Interviewer: This site on bacterial glutaredoxin sets proline and aromatic rings among charged side chains and exposed backbone. How does a nanobody cover the greasy parts without stranding polar groups away from water?

The target sequence is: MQKVVIYTKPDCPYCADAKELFTKKGVQFEEIQVDKNPEKLQEMVKLSNRRSVPQIFINNKSIGGFEELSKLATSGELDTLLKTE

The starting nanobody is: EVQLVESGGGLVQPGGSLRLSCAASGFTLSLYAMSWVRQAPGKGLEWIGRIGVFGFKHYNPSLQSLVTISRDNSKNTLYLQMNSLRAEDTATYYCARDDELSDGEMDYWGQGTTVTVSS

Co-folded model of the target and the binder:
Amino acid sequence: MQKVVIYTKPDCPYCADAKELFTKKGVQFEEIQVDKNPEKLQEMVKLSNRRSVPQIFINNKSIGGFEELSKLATSGELDTLLKTE
Amino acid sequence: EVQLVESGGGLVQPGGSLRLSCAASGFTLSLYAMSWVRQAPGKGLEWIGRIGVFGFKHYNPSLQSLVTISRDNSKNTLYLQMNSLRAEDTATYYCARDDELSDGEMDYWGQGTTVTVSS
């Protein structure tokens, strides 16, 4: 199983969509909420160079935010990434 | 210029059905999460539901059995189907675009369309 990590905030519709996408694909993920954890927010920014949520990582590799995830899902590349390391 | 224009409101009898439309211009509707919200006279805003970019739909649990959100990407239009309407559903209905950068706040709203449920 590929490791998926999603940085999120509460009441974030695009975060909810990202999580539901992985749930529908049967993929487990770790959620890191950054709204009350400045350390995790800083971590996200350093790893992604962005302050916006969601930020998605697969096997410790930054996929990007929702726009990037959406493109990978639409192209079919997301399924490939989830099957390989 | 981003614009959202609701239409389809009017007078409907209790138990009736109505489909509201929200025409979007200035942006591609299918690239954003979109919400419907209503405001009954003298009351606060009540969130109805949302359709996300991937087409996942989330509804206010108290309204889930009465409403359906859909969209037609070729017409850049969002829809709200309402069934089994009651007097308590009398409200102004708004569509709104959920803003990714404002952490789930809505950045653009339509002017609203008014639905009156009355015998």

Designer: Each mutation tests that balance, and the best design so far serves as the parent sequence. The structures and binding effects are all computational estimates, which only experiments could confirm. Numbering runs sequentially along each chain, without an antibody scheme.

Interviewer: What does Asp98Leu do in the binder's CDR3 loop?

Designer: The starting design has no reliable placement on the target, so Asp98's contacts are unknown. Computed binding goes up sharply, and this variant becomes the parent sequence. Leu98 rests against target Pro13 and Tyr14, and its backbone hydrogen-bonds to Tyr14. Removing a charge that is costly to bury beside those rings may matter more than adding leucine.

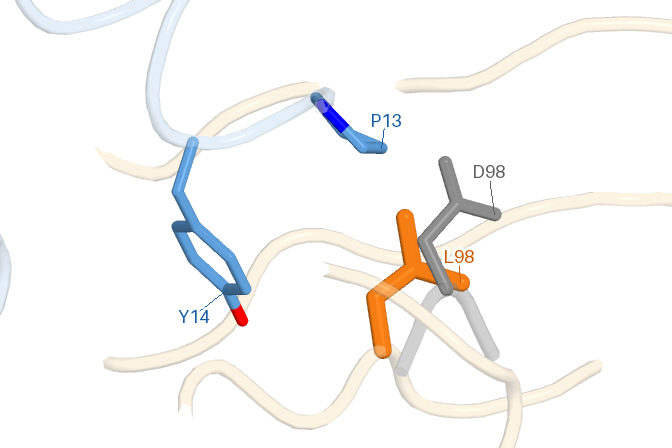
Asp98Leu is shown with the old side chain in gray, the new one in orange, and target Pro13 and Tyr14 in blue. Here and below, any dashes link polar atoms that lie close in one sampled model; some don't hold up in repeat predictions, and the text doesn't count them.

Interviewer: And Leu101His, where the CDR3 leucine only grazes target Ser52?

Designer: It comes out behind in the prediction. Histidine grazes Ser52 too, while binder Glu100 gains contact with target Glu67. These contacts don't explain the loss.

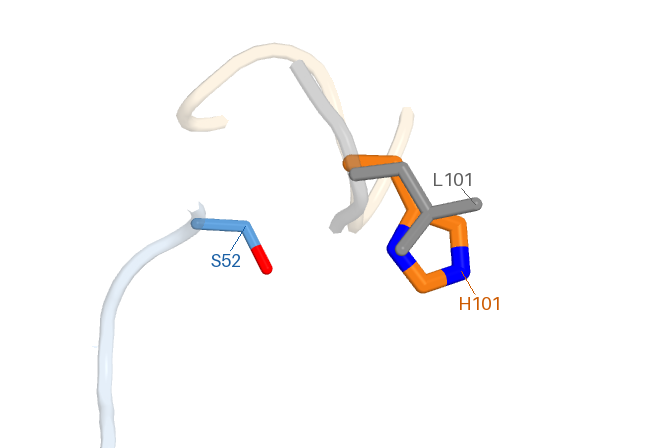
Leu101His is shown beside target Ser52.

Interviewer: Gly104 in CDR3 lightly brushes target Pro13 and Tyr14. What about Gly104Arg?

Designer: Computed binding goes down steeply. Arginine lies against target Cys12, Pro13 and Tyr14 and hydrogen-bonds to the backbone of target Val53, while binder Phe54 meets target Asp17. But binder Asp103 loses its packing and hydrogen bond with Val53, and binder Glu100 loses its bond to the backbone of target Phe66. The long side chain probably displaces its loop neighbours.

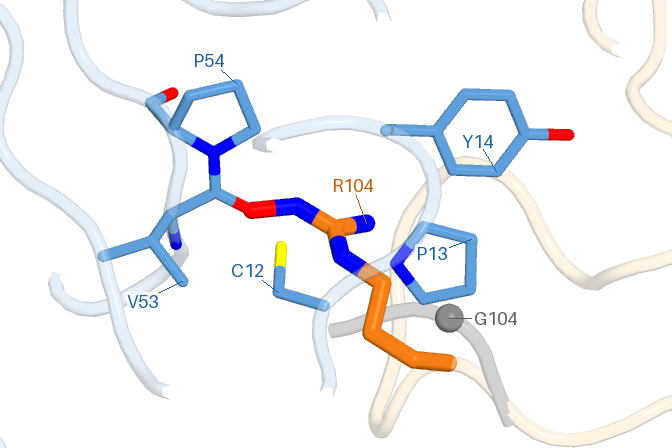
Gly104Arg is shown with target Cys12, Pro13, Tyr14, Val53 and Pro54.

Interviewer: In CDR1, Ala33 touches target Tyr14 and bonds to it through the backbone. How does Ala33Arg fare?

Designer: It falls far behind in the prediction, and the complex no longer has a dependable arrangement. A long, charged side chain may not fit so close to that ring.

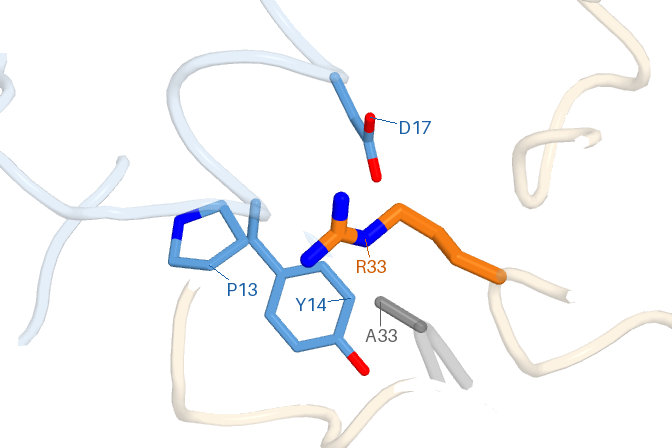
Ala33Arg is shown with target Pro13, Tyr14 and Asp17.

Interviewer: Arg50 in CDR2 sits against target Pro13. What happens with Arg50His?

Designer: Computed binding goes down. Histidine keeps the Pro13 contact and adds a hydrogen bond to target Asp17. Arginine's flexibility or positive charge may suit this partly acidic surface better, though the contacts don't establish that.

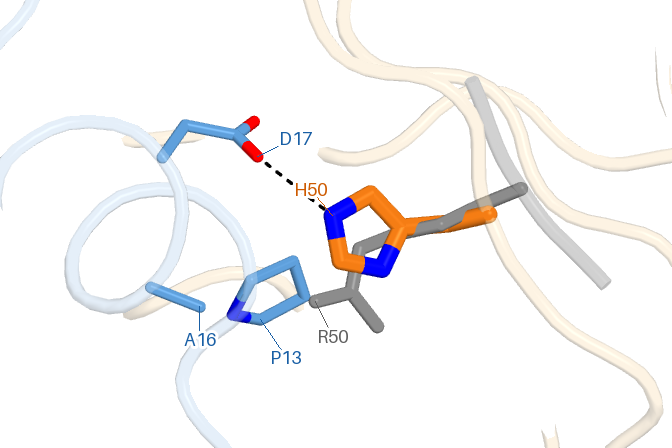
Arg50His is shown with target Pro13, Ala16 and Asp17.

Interviewer: What about Gly52Met, at a CDR2 glycine that just reaches target Asp17?

Designer: The variant comes out well behind in the prediction. Methionine presses against target Pro13, Tyr14 and Asp17, but extra contact can mean crowding. Glycine probably allows a close approach or a backbone shape that methionine disturbs.

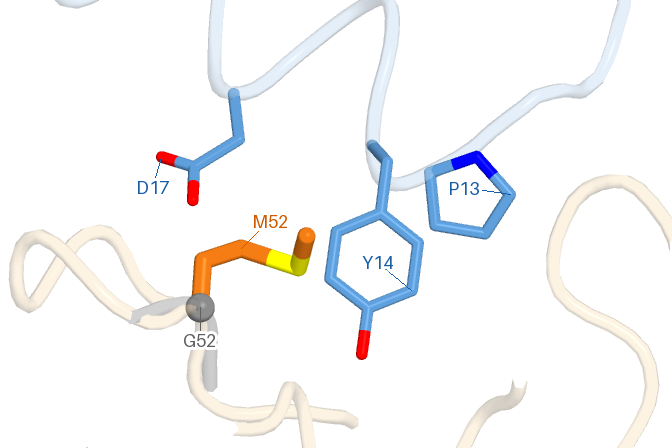
Gly52Met is shown with target Pro13, Tyr14 and Asp17.

Interviewer: Back at binder Gly104, with its faint contact to target Pro13 and Tyr14, what does Gly104Phe do?

Designer: Computed binding goes down a long way. The ring contacts target Cys12, Pro13, Tyr14 and Val53, but binder Leu98 stops packing against Tyr14. Binder Glu100 loses its hydrogen bond to the backbone of target Glu67, although it also escapes that residue's like charge. As with arginine, bulk here seems to unsettle the loop.

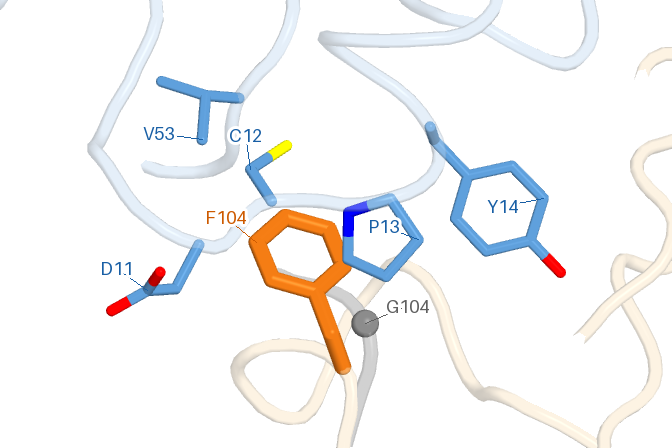
Gly104Phe is shown with target Asp11, Cys12, Pro13, Tyr14 and Val53.

Interviewer: Asp103 in CDR3 nestles against target Lys9 and Val53, with a salt bridge to the lysine and a hydrogen bond to the valine's backbone. And Asp103Ser?

Designer: That comes out behind in the prediction. Serine only skims target Lys9, Asp11, Cys12, Pro13 and Val53. Short and neutral, it makes neither polar link, which likely accounts for the drop.

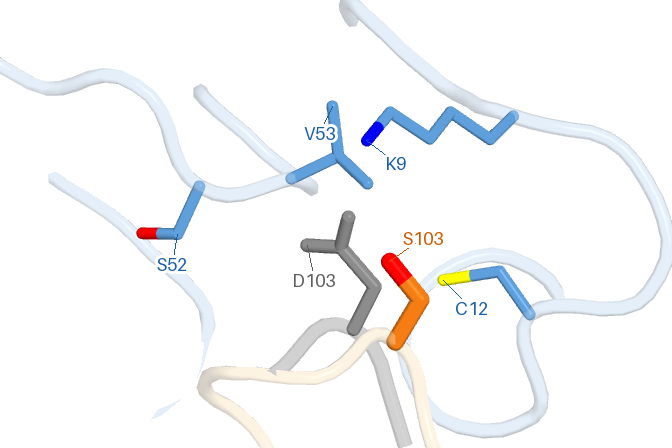
Asp103Ser is shown with target Lys9, Cys12, Ser52 and Val53.

Interviewer: How about Leu101Ser, shrinking the binder residue that brushes target Ser52?

Designer: Computed binding goes down. Serine keeps the same marginal contact, so the interface offers no clear cause. An effect on the loop's own shape is possible.

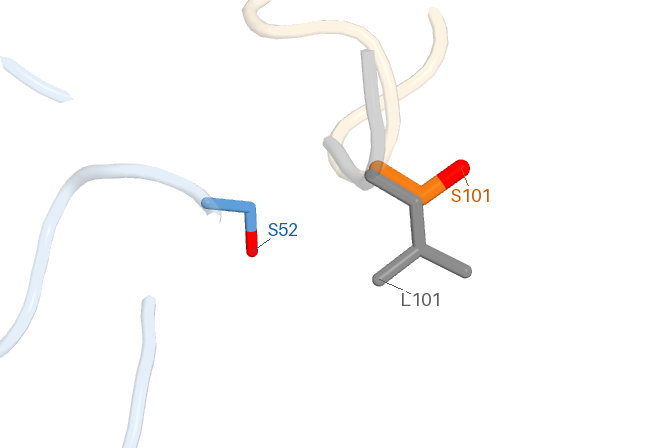
Leu101Ser is shown beside target Ser52.

Interviewer: Binder Leu98 lies against target Pro13 and Tyr14, with its backbone bonded to Tyr14. What does Leu98Trp give?

Designer: A large drop in computed binding. Tryptophan keeps those interactions, and binder Phe56 gains contact with target Asp17, but binder Asp103 loses its packing and hydrogen bond with target Val53. The larger ring may push that part of CDR3 out of position.

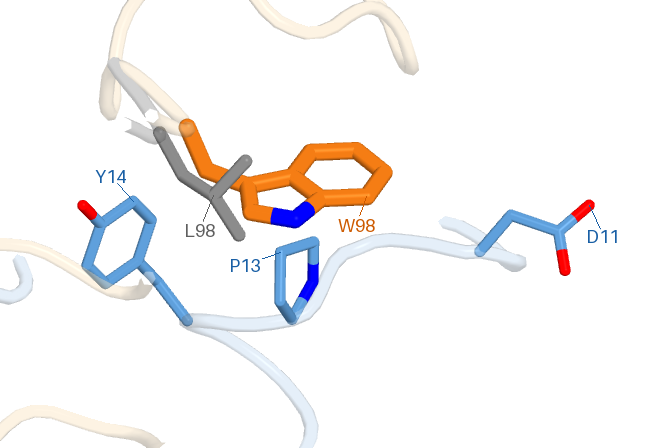
Leu98Trp is shown with target Asp11, Pro13 and Tyr14.

Interviewer: Tyr32 in CDR1 makes glancing contact with target Tyr14. What about Tyr32Phe?

Designer: The prediction is about level, so the parent sequence keeps tyrosine. Phenylalanine touches Tyr14 just as lightly, suggesting that the hydroxyl contributes little.

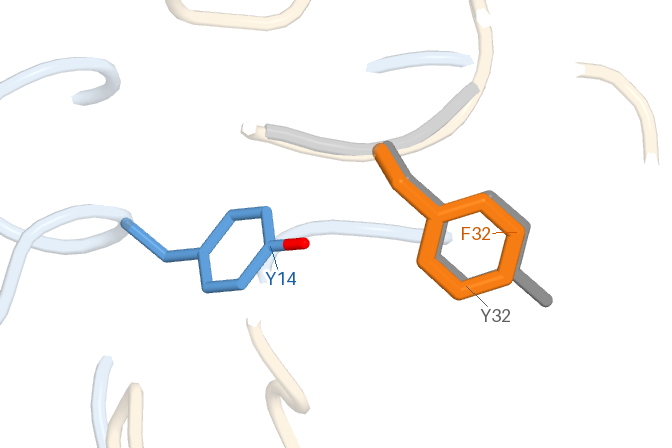
Tyr32Phe is shown beside target Tyr14.

Interviewer: And Arg50Trp, replacing the binder arginine that leans on target Pro13?

Designer: Computed binding goes down heavily. Tryptophan covers target Pro13 and Ala16. The backbones of binder Val53 and Phe54 gain hydrogen bonds to target Asp17, which Phe54 also lies against. Those gains don't explain the result, but both rings tried here give up arginine's charge and flexibility, which may be the cost.

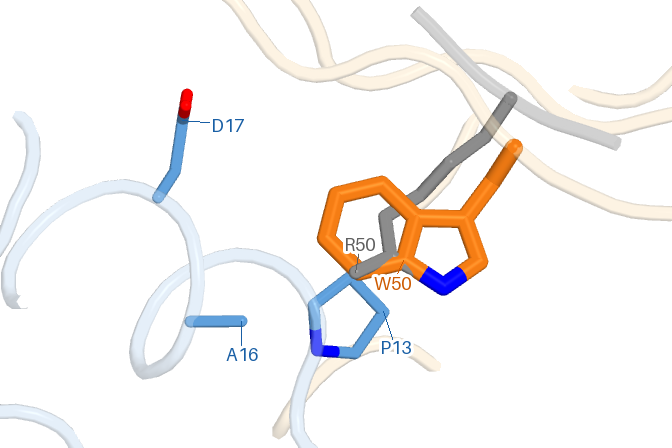
Arg50Trp is shown with target Pro13, Ala16 and Asp17.

Interviewer: Phe54 in CDR2 contacts target Leu21, Phe66, Ser70 and Ala73. How does Phe54Leu fare?

Designer: It comes out ahead in the prediction and joins Asp98Leu in the parent sequence. Leucine retains Leu21, Phe66 and Ser70 but lets go of Ala73. Binder Phe56 now reaches target Asp17, and binder Glu100 no longer sits close to the negative charge of target Glu67. A smaller hydrophobic side chain may settle more comfortably against these helices.

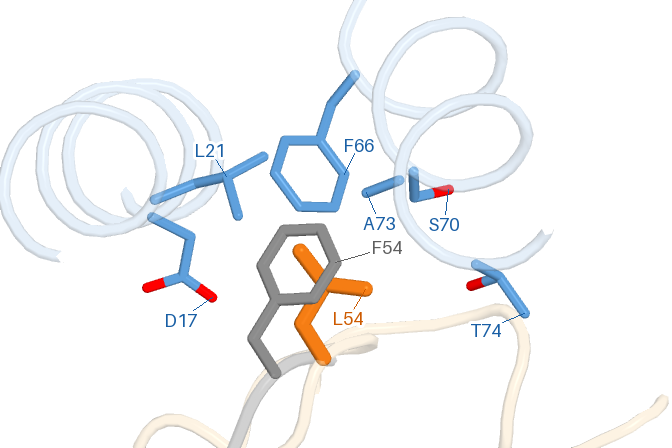
Phe54Leu is shown with target Asp17, Leu21, Phe66, Ser70, Ala73 and Thr74.

Interviewer: On that parent sequence, what about Ala33Ile, where the binder's alanine has packing and a backbone bond with target Tyr14?

Designer: Computed binding holds roughly steady, and alanine stays. Isoleucine preserves both interactions and adds target Pro13, while binder Leu98 loses its packing against Tyr14. The gain and loss may cancel.

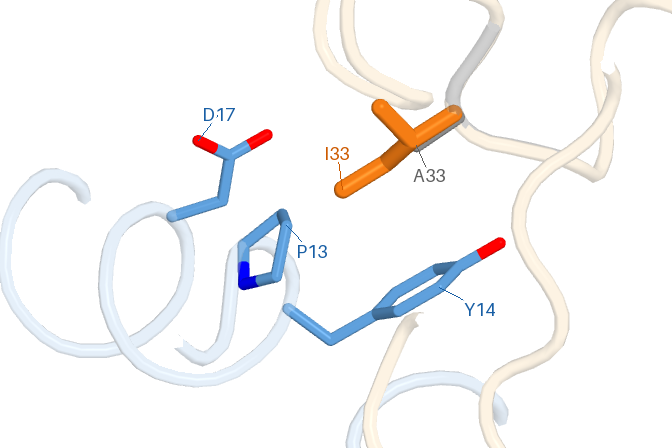
Ala33Ile is shown with target Pro13, Tyr14 and Asp17.

Interviewer: Leu98Ser puts a small polar residue where the binder's leucine meets target Pro13 and Tyr14. What follows?

Designer: The two are about even in the prediction, so leucine remains. Serine still touches Tyr14 and keeps the backbone hydrogen bond, while binder Ala33 picks up target Pro13 and binder Glu100 picks up target Pro54. This suggests that the earlier gain here came mainly from removing aspartate.

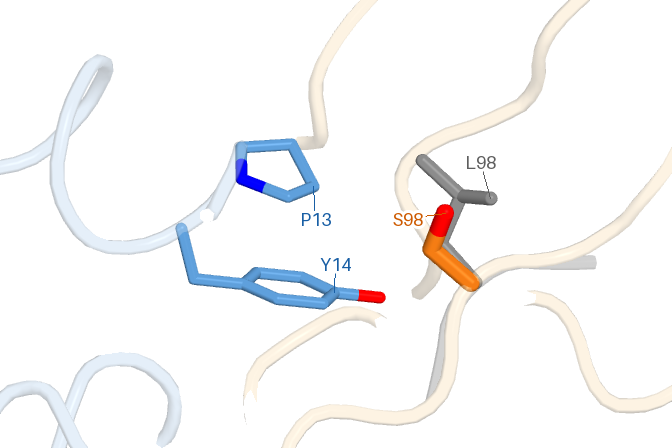
Leu98Ser is shown with target Pro13 and Tyr14.

Interviewer: What does Leu101Glu make of the binder's slight contact with target Ser52?

Designer: Computed binding is essentially unchanged, and the mutation isn't carried forward. Glutamate hydrogen-bonds to Ser52. That bond might offset whatever is lost with leucine, a compensation that histidine and serine lack.

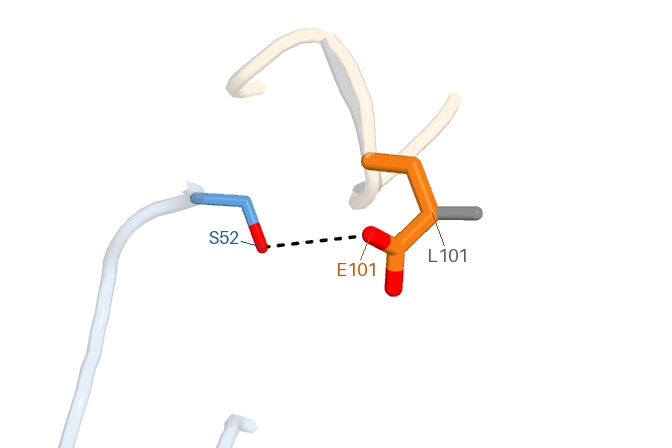
Leu101Glu is shown beside target Ser52.

Interviewer: Lys57 in CDR2 has no lasting contact with the target. And Lys57Leu?

Designer: It roughly ties with the parent sequence in the prediction, so lysine stays. Leucine finds no consistent partner either, which is probably why the swap matters little.

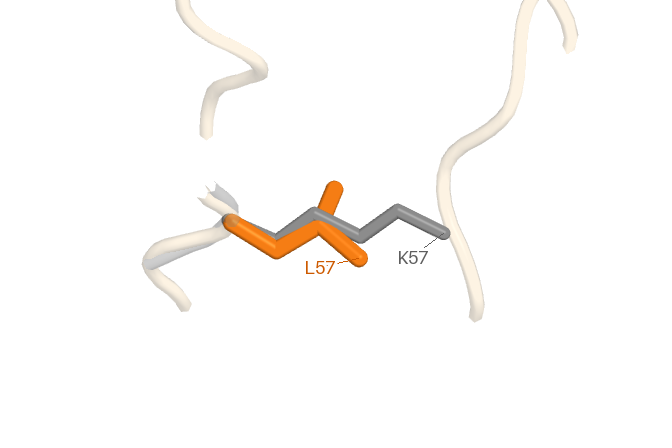
Lys57Leu is shown with no target residue near enough to draw.

Interviewer: What about Asp103Met, at the binder aspartate that pairs with target Lys9 and bonds to the backbone of target Val53?

Designer: Computed binding goes down sharply. Methionine still lies against both residues but forms neither the salt bridge nor the hydrogen bond. Together with the serine variant, this suggests that the carboxylate is what counts, and filling the space cannot replace it.

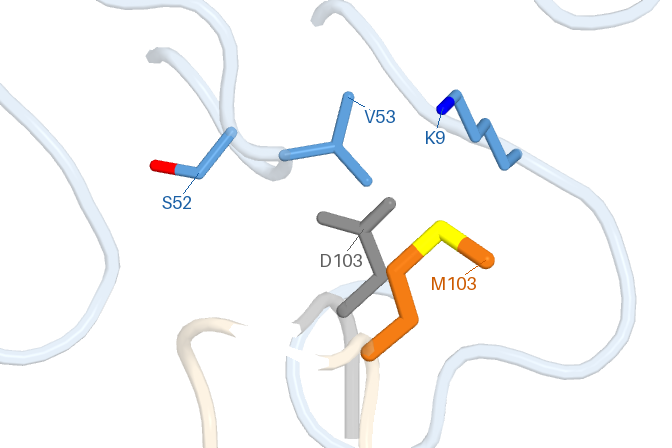
Asp103Met is shown with target Lys9, Ser52 and Val53.

Interviewer: Which design is best overall?

Designer: The one carrying Asp98Leu and Phe54Leu. It comes out far ahead of the start in the prediction, with a confidently modelled interface.

Its sequence is: EVQLVESGGGLVQPGGSLRLSCAASGFTLSLYAMSWVRQAPGKGLEWIGRIGVLGFKHYNPSLQSLVTISRDNSKNTLYLQMNSLRAEDTATYYCARLDELSDGEMDYWGQGTTVTVSS

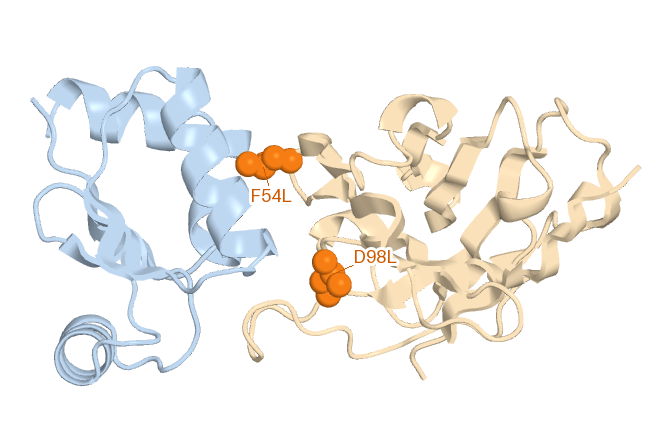
The whole final complex is shown with the target in pale blue, the binder in pale orange, and the side chains changed by Asp98Leu and Phe54Leu as orange spheres.

Interviewer: So what does this target want from a binder?

Designer: The predictions favor a close, uncrowded fit around target Pro13 and Tyr14. Binder positions 33 and 98 hydrogen-bond to Tyr14 through their backbones and suit uncharged side chains of modest size: alanine or isoleucine at 33, leucine or serine at 98. At binder position 50, against Pro13, arginine is preferred to histidine or tryptophan.

Along the helices, they favor leucine over phenylalanine at binder position 54, facing target Leu21, Phe66 and Ser70. Binder Val53 also meets Phe66, binder Phe56 spans target Asp17, Glu20, Leu21 and Lys24, and binder His58 hydrogen-bonds to Glu20, though no variant tests those positions.

In CDR3, they favor aspartate at 103, linking target Lys9 and the backbone of target Val53. Binder Glu100, also never varied, bonds to the backbone of target Phe66 and Glu67, and binder position 101 does better with leucine or glutamate than with histidine or serine.

The things to avoid in the binder are bulk at Gly52 or Gly104, arginine at 33, and aspartate or tryptophan at 98. In these predictions, a bigger side chain's extra contacts are a poor trade when they cost CDR3 its hydrogen bonds to the target's backbone.